# Designing a minibinder against a bAvd-like domain

The target is a bAvd-like domain-containing protein from the unclassified Parcubacteria group.

Target sequence: MNDFDIPIFKKIYDLYKSFYVLRKNFPKDDKYILGEKCESLILEVLTCVFEASQKPKPQRLVYLEGASVKINLLRFHFRLAKDVRALSEKNYLNLQENLDEIGRMLGGWIRMTKS

Starting binder, the first parent: MEEEEEKRRYPSFLAFFFAQLRKFLAKVKALAKSSSSSSTSAYSLALARNVMLSAIKYYDKEESK

Here is the predicted structure of the unmutated complex.
Amino acid sequence: MNDFDIPIFKKIYDLYKSFYVLRKNFPKDDKYILGEKCESLILEVLTCVFEASQKPKPQRLVYLEGASVKINLLRFHFRLAKDVRALSEKNYLNLQENLDEIGRMLGGWIRMTKS
Amino acid sequence: MEEEEEKRRYPSFLAFFFAQLRKFLAKVKALAKSSSSSSTSAYSLALARNVMLSAIKYYDKEESK
Repeated sequence: MNDFDIPIFKKIYDLYKSFYVLRKNFPKDDKYILGEKCESLILEVLTCVFEASQKPKPQRLVYLEGASVKINLLRFHFRLAKDVRALSEKNYLNLQENLDEIGRMLGGWIRMTKS
Repeated sequence: MEEEEEKRRYPSFLAFFFAQLRKFLAKVKALAKSSSSSSTSAYSLALARNVMLSAIKYYDKEESK
């Protein structure tokens, strides 16, 4: 195992930790609905990416594409959190940059997995 | 021996994290055989949350040393 095989896991960890801190400032109602949904989506990304890392190439693509779908759902839910003022504009943009980075890593991995 | 300084910083973090993920996957597969077959089920997410919370706690301690 080397560092280049797993940088996406560090990015997912960083995303989760960043959101974990920001969620503490959600309005109470949004914390237990929208905040929980966002957390669950990040955990689903982790699960999909970890499964992809454990599967041989023919079985990997479904998990990578599942992770990509969940990244897109996160973009929507972070936008919603900004629209309802649960996230500041600055924190929203920072989270979206993190999602963009993970999405680029997934896209590259999907391309390498196709054949 | 000391040429492992870079690996010591990254492999230690990744080794702990992957050890937790490996245990998580084993538990999910065992539960899927006995009840649910979905690795993304509600109890699978609870286990994944524990991996992340454990990692945060572990690395916060390392940073405060």

All structures and mutation effects here are inferred from computed predictions, not measured.

1. What happens with L25R, which puts a charge in place of a first-helix leucine lying against target Phe50 and Gln54? The variant ranks about level with the parent and is not kept. Arg25 retains both contacts and forms a salt bridge with target Glu51, but it also sits near the target's positive Lys55, which may cancel the benefit.

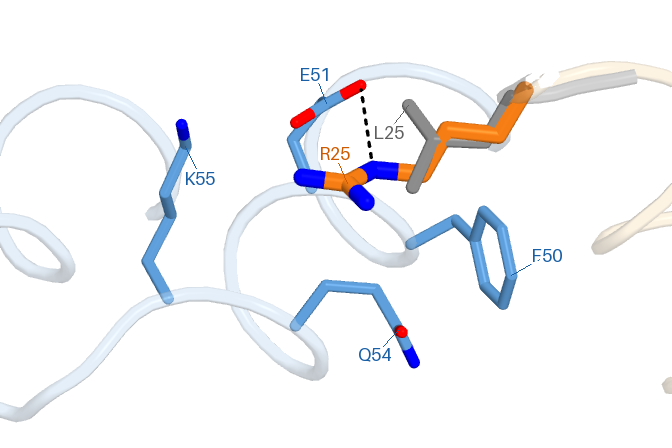
L25R beside target Phe50, Glu51, Gln54 and Lys55, with the old side chain gray, the new one orange and target residues blue. These views use one predicted model apiece and draw its polar contacts as dashes; some don't hold up in repeat predictions, and the text doesn't count them.

2. How does L25R fare together with P11A and I56M? Binder Pro11 has no consistent target contact, while Ile56, on the second helix, meets target Tyr13, Tyr16, Lys17 and Tyr20. This variant scores above the parent and takes its place. Met56 keeps the same neighbors, Arg25 again pairs with target Glu51, and binder Tyr10 now reaches target Lys10. Alanine may favor the helix, or flexible methionine may fit better among the tyrosines, but no single mutation can be credited.

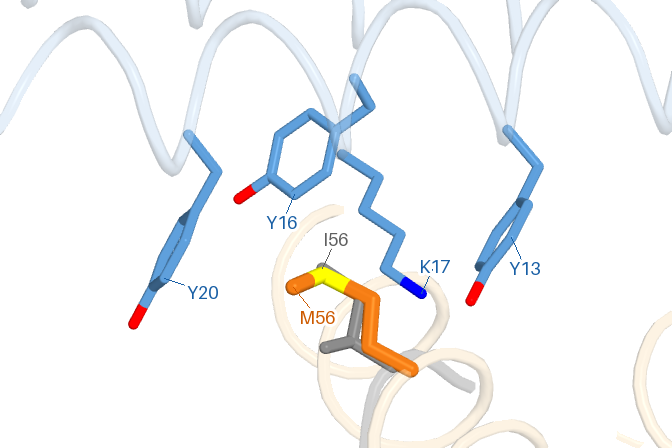
I56M among target Tyr13, Tyr16, Lys17 and Tyr20.

3. What do R25K, R49E and L53M do together? In the parent, Arg25 pairs with target Glu51, Arg49 pairs with target Glu36 and Glu39, and Leu53 rests on target Tyr20. Predicted affinity is far lower. The binder cannot be placed reliably, so its new contacts are unknown. Repulsion between Glu49 and the two nearby target glutamates is a likely cause, though the other mutations may contribute.

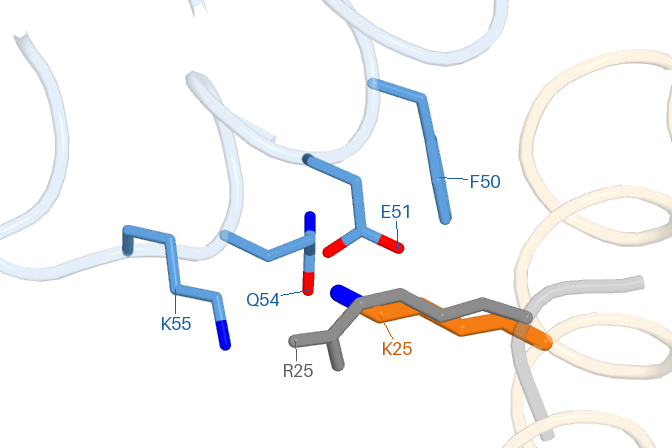
R25K with target Phe50, Glu51, Gln54 and Lys55.

4. What if F13Y and L53T add hydroxyl groups where binder Phe13 meets target Tyr13 and binder Leu53 meets target Tyr20? The variant ranks far worse than the parent. The new tyrosine makes no lasting contact, and Thr53 leaves target Tyr20 and only grazes Tyr16. Lost hydrophobic packing at either site could account for the drop.

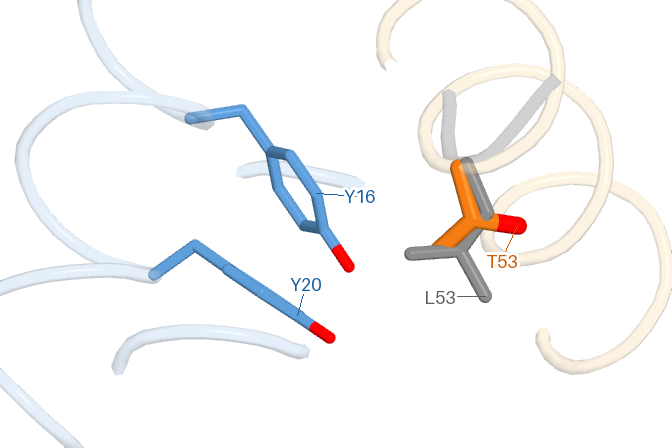
L53T with target Tyr16 and Tyr20.

5. Does F18M, replacing a ring that touches target Met1, Ile6 and Phe9, make a difference? Predicted affinity is essentially unchanged, and the parent stays. Met18 holds on to target Phe9 and trades the other contacts for Phe50, suggesting that a flexible hydrophobic chain can stand in for the ring here.

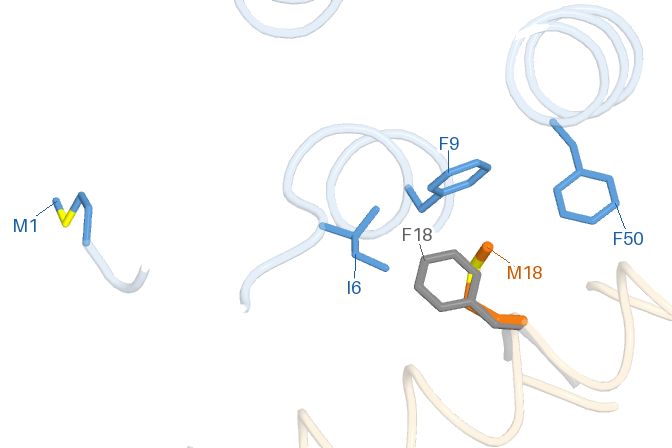
F18M with target Met1, Ile6, Phe9 and Phe50.

6. How about F13L alone, at the binder ring that lies against target Tyr13? This variant scores below the parent. Leu13 still touches that tyrosine, so the contacts alone do not explain the result. Perhaps a flat aromatic face suits it better than a branched chain does.

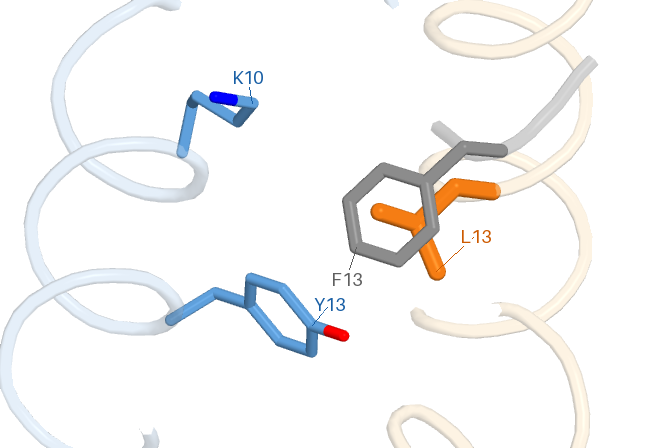
F13L with target Lys10 and Tyr13.

7. What comes of R25H and A55V, where the arginine meets target Phe50, Glu51 and Gln54 and the alanine meets target Tyr13? The variant scores on a par with the parent and is set aside. His25 keeps target Phe50 and Gln54 and hydrogen-bonds to Glu51 in place of the salt bridge, while Val55 stays on the tyrosine. Both positions appear to allow some variety, at least in combination.

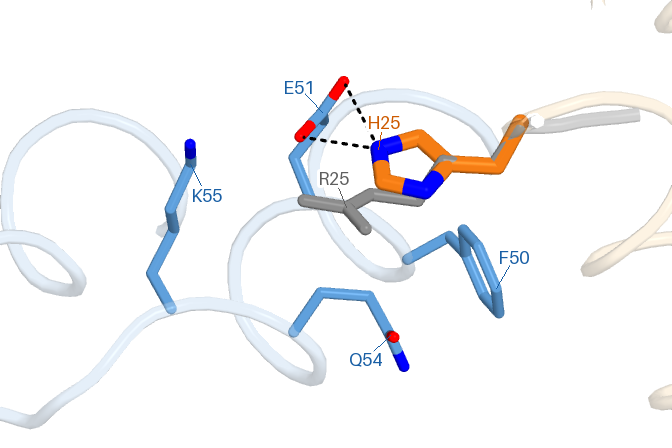
R25H with target Phe50, Glu51, Gln54 and Lys55.

8. How does the interface respond to F18Y, M52E and Y59E? Binder Phe18 touches target Met1, Ile6 and Phe9, binder Met52 sits among target Ile12, Tyr13, Tyr16 and Leu46, and binder Tyr59 leans on target Tyr13. The variant is expected to be a far weaker binder, and no dependable complex emerges. Burying a charge in the hydrophobic surroundings of position 52 is a plausible cause, although that mutation is not tested alone.

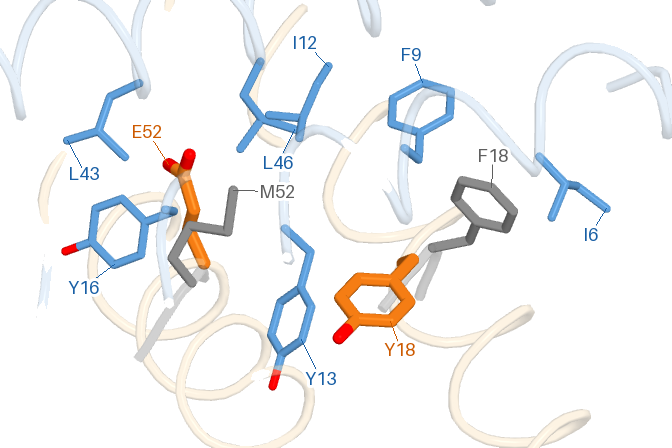
M52E and F18Y laid onto the parent's pose, with target residues including Phe9, Ile12, Tyr13, Tyr16 and Leu46.

9. What follows from trimming side chains with Y10F, L21V and L45V? Binder Tyr10 touches target Lys10, binder Leu21 spans target Phe9, Leu46 and Phe50, and binder Leu45 meets target Leu43. The variant underperforms heavily in silico, and its position on the target is uncertain. Valine is shorter than leucine and less suited to helices, so both packing and fold may suffer.

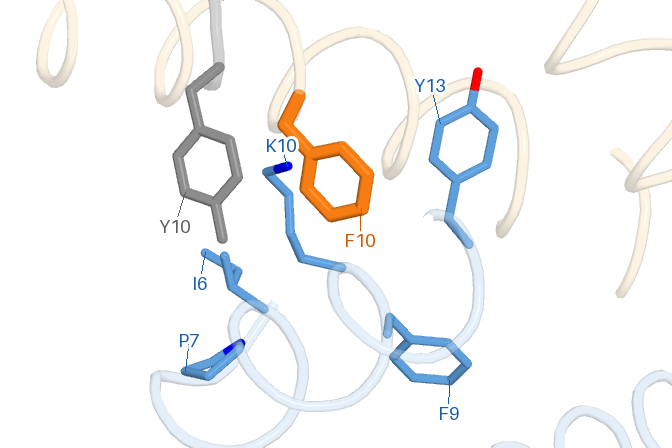
Y10F with target Ile6, Pro7, Phe9, Lys10 and Tyr13.

10. And if L21V is paired with Y10Q, again changing the leucine among the target's hydrophobic residues and the tyrosine on its Lys10? Predicted affinity is lower than the parent's. Gln10 only brushes the lysine, and Val21 keeps target Phe50 but loses Phe9 and Leu46. Valine seems too short to span this patch, though either mutation could be responsible.

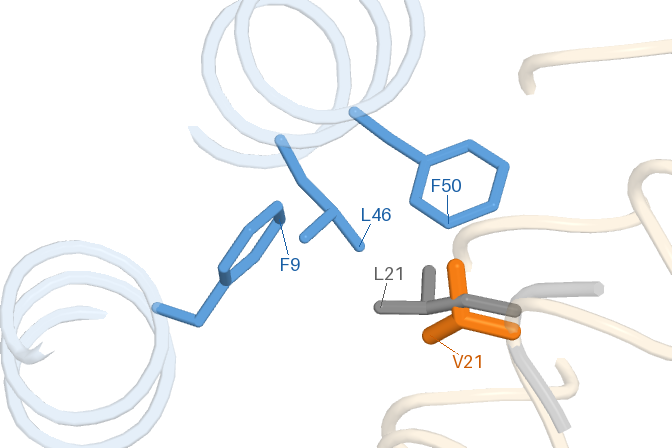
L21V with target Phe9, Leu46 and Phe50.

11. What about L21S, at that same leucine, along with A48G, at an alanine touching target Leu43? The variant scores far below the parent, with no trustworthy bound arrangement. Serine probably leaves the target's hydrophobic patch uncovered, and glycine may loosen the second helix as well as removing a contact.

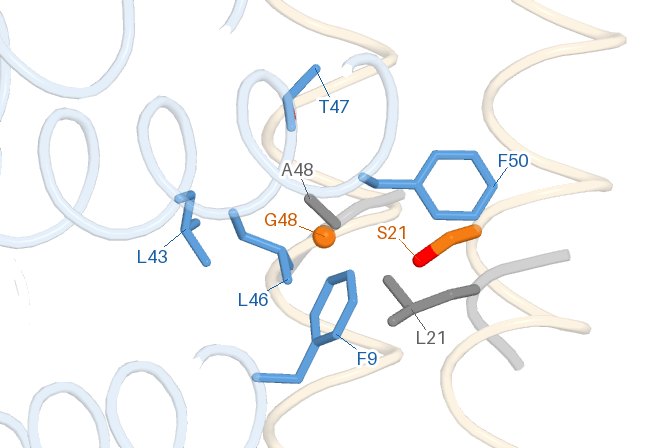
L21S and A48G with target Phe9, Leu43, Leu46, Thr47 and Phe50.

12. What does L14M do to a first-helix position that rests on target Ile6? The variant ranks better and becomes the parent. Met14 lightly touches target Phe4, Ile6, Phe9 and Lys10, while binder Phe18 shifts from target Met1 to Phe50. The unbranched chain may adapt better to the target's N-terminal region, but such faint contacts make this a tentative explanation.

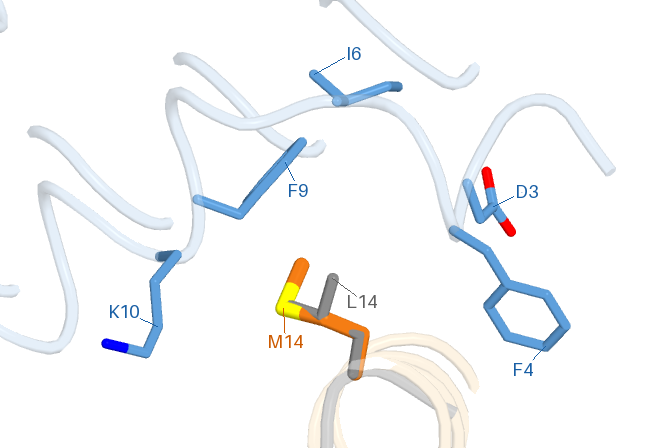
L14M with target Asp3, Phe4, Ile6, Phe9 and Lys10.

13. How does redistributing bulk through L21V, A48W and M52L turn out? In the parent, Leu21 covers target Phe9, Leu46 and Phe50, Ala48 meets target Leu43, and Met52 reaches target Ile12, Tyr13, Tyr16, Leu43 and Leu46. Predicted affinity is much lower. Trp48 contacts target Leu46 and Phe50 and hydrogen-bonds to Thr47, but Val21 retains only target Phe50, and Leu52 loses target Ile12 and Leu43. The large ring may be wedging apart surfaces that previously fitted.

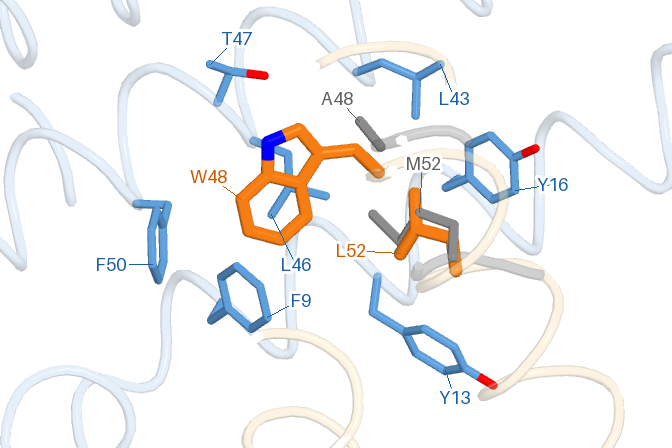
M52L and A48W with target residues including Tyr13, Tyr16, Leu46, Thr47 and Phe50.

14. What is the effect of F13M, F24Y and A48V? Binder Phe13 now touches target Lys10 and Tyr13, binder Phe24 lies on target Thr47, and binder Ala48 on target Leu43. The variant ranks far worse. Met13 keeps only the tyrosine, Tyr24 hydrogen-bonds to the threonine, and Val48 stays on the leucine. Binder Phe17 also exchanges target Phe9 and Tyr13 for Leu46, hinting at an unfavorable shift of the first helix.

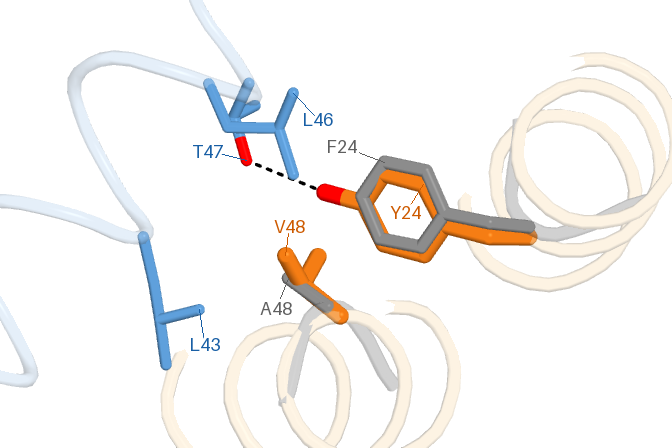
A48V and F24Y with target Leu43, Leu46 and Thr47.

15. What happens when F13Q and F18I replace the rings on target Lys10 and Tyr13 and on target Phe9 and Phe50, respectively? A much weaker binder is expected. Gln13 finds no stable partner, Ile18 touches target Phe4 and Phe9, and binder Asp60 loses its salt bridge to target Lys17. The result fits a preference for phenylalanine at position 13, though F18I may share the cost.

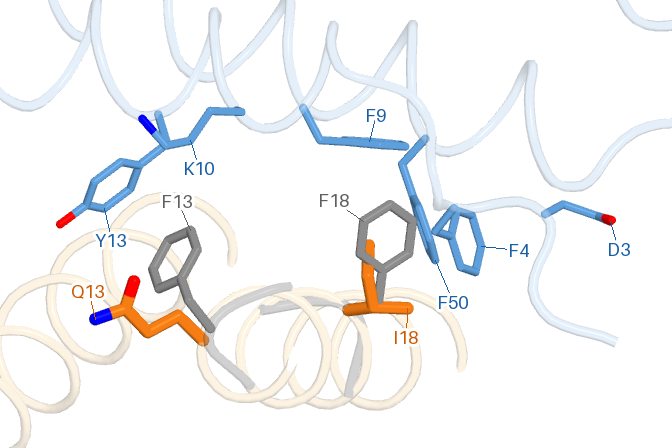
F18I and F13Q with target Asp3, Phe4, Phe9, Lys10, Tyr13 and Phe50.

16. How do the added charges of S41K and Y59E play out, when the serine has no regular contact and the tyrosine rests on target Tyr13? The variant outperforms the parent in silico, and both mutations carry forward. Glu59 keeps that contact, adds a hydrogen bond to it, and takes over the salt bridge to target Lys17 from binder Asp60. Lys41 just skims target Glu44. The glutamate's polar contacts look like the main gain, but the two effects are not separated.

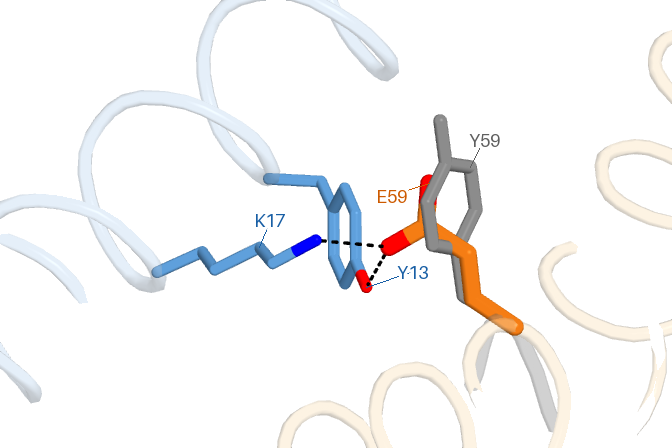
Y59E with target Tyr13 and Lys17.

17. Where do K27I and R49K lead? Binder Lys27 has no settled target contact, whereas binder Arg49 bridges target Glu36 and Glu39 and touches Leu43. The ranking hardly moves, and the parent is retained. Ile27 likewise finds no partner, and Lys49 keeps only the bridge to target Glu39 while approaching the target's positive Arg23. That pairing may be sufficient.

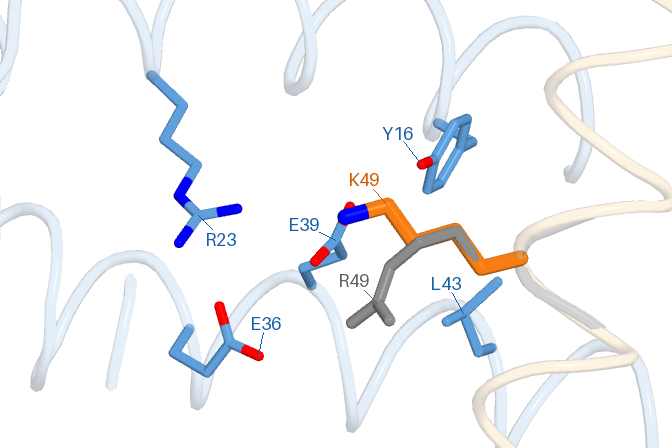
R49K with target Tyr16, Arg23, Glu36, Glu39 and Leu43.

18. What if L21W enlarges the side chain that spans target Phe9, Leu46 and Phe50? The variant scores below the parent. Trp21 keeps target Leu46 and Phe50 and gains Thr47, but loses Phe9, as valine does. With smaller and larger replacements both missing that ring, leucine's shape seems to matter more than sheer size.

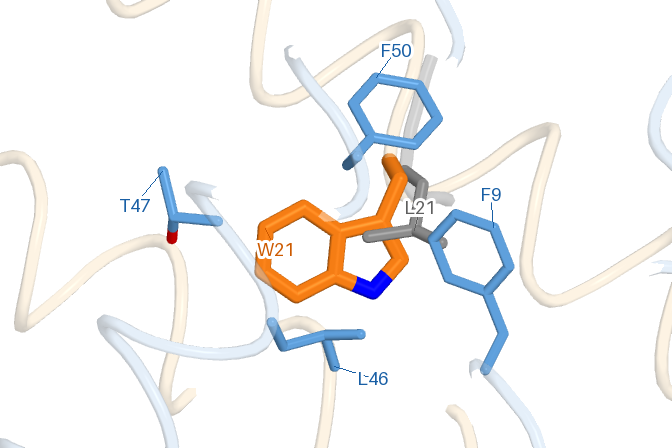
L21W with target Phe9, Leu46, Thr47 and Phe50.

19. What does R49K do on its own, at the arginine paired with target Glu36 and Glu39? Predicted affinity stays about the same, so the mutation is not adopted. Lys49 touches target Leu43 and bridges to Glu39, again near Arg23. Considered alongside the variant containing R49E, this suggests that positive charge matters more than which residue supplies it.

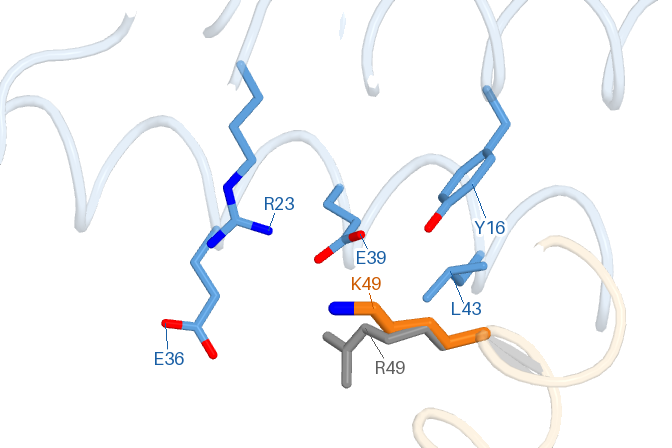
R49K as a lone mutation, with target Tyr16, Arg23, Glu36, Glu39 and Leu43.

The best design overall is variant 16, which carries P11A, L14M, L25R, S41K, I56M and Y59E. It ranks far better than the starting binder, and its interface is predicted with confidence.

Final sequence: MEEEEEKRRYASFMAFFFAQLRKFRAKVKALAKSSSSSSTKAYSLALARNVMLSAMKYEDKEESK

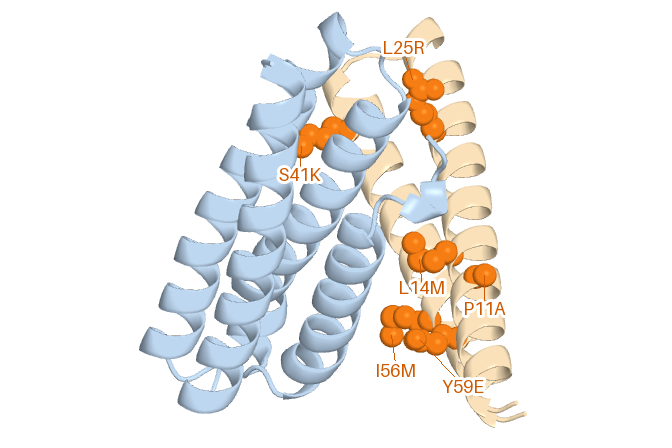
The final complex, with the target pale blue, the binder pale orange and side chains that differ from the start as orange spheres.

Against this target, the predictions favor two helices presenting a closely fitted hydrophobic face. On the first, binder Phe17 and Leu21 cover target Phe9 and Leu46, with the leucine extending to Phe50, and binder Phe13 lies against target Lys10 and Tyr13. Single mutations support phenylalanine at position 13, methionine at 14 and leucine at 21, while 18 accepts phenylalanine or methionine. On the second helix, the best designs keep a small alanine at 48, methionines at 52 and 56 against target Tyr13 and Tyr16, and leucine at 53 against target Tyr20, though this evidence comes from combined mutations.

Around that face, the predictions favor complementary polar groups: arginine or lysine at 49 for target Glu39, arginine or histidine at 25 for target Glu51, and probably glutamate at 59 for target Tyr13 and Lys17. They disfavor variants that put an acid at 49 or 52, replace binder Phe13, or shrink or enlarge binder Leu21 or Ala48.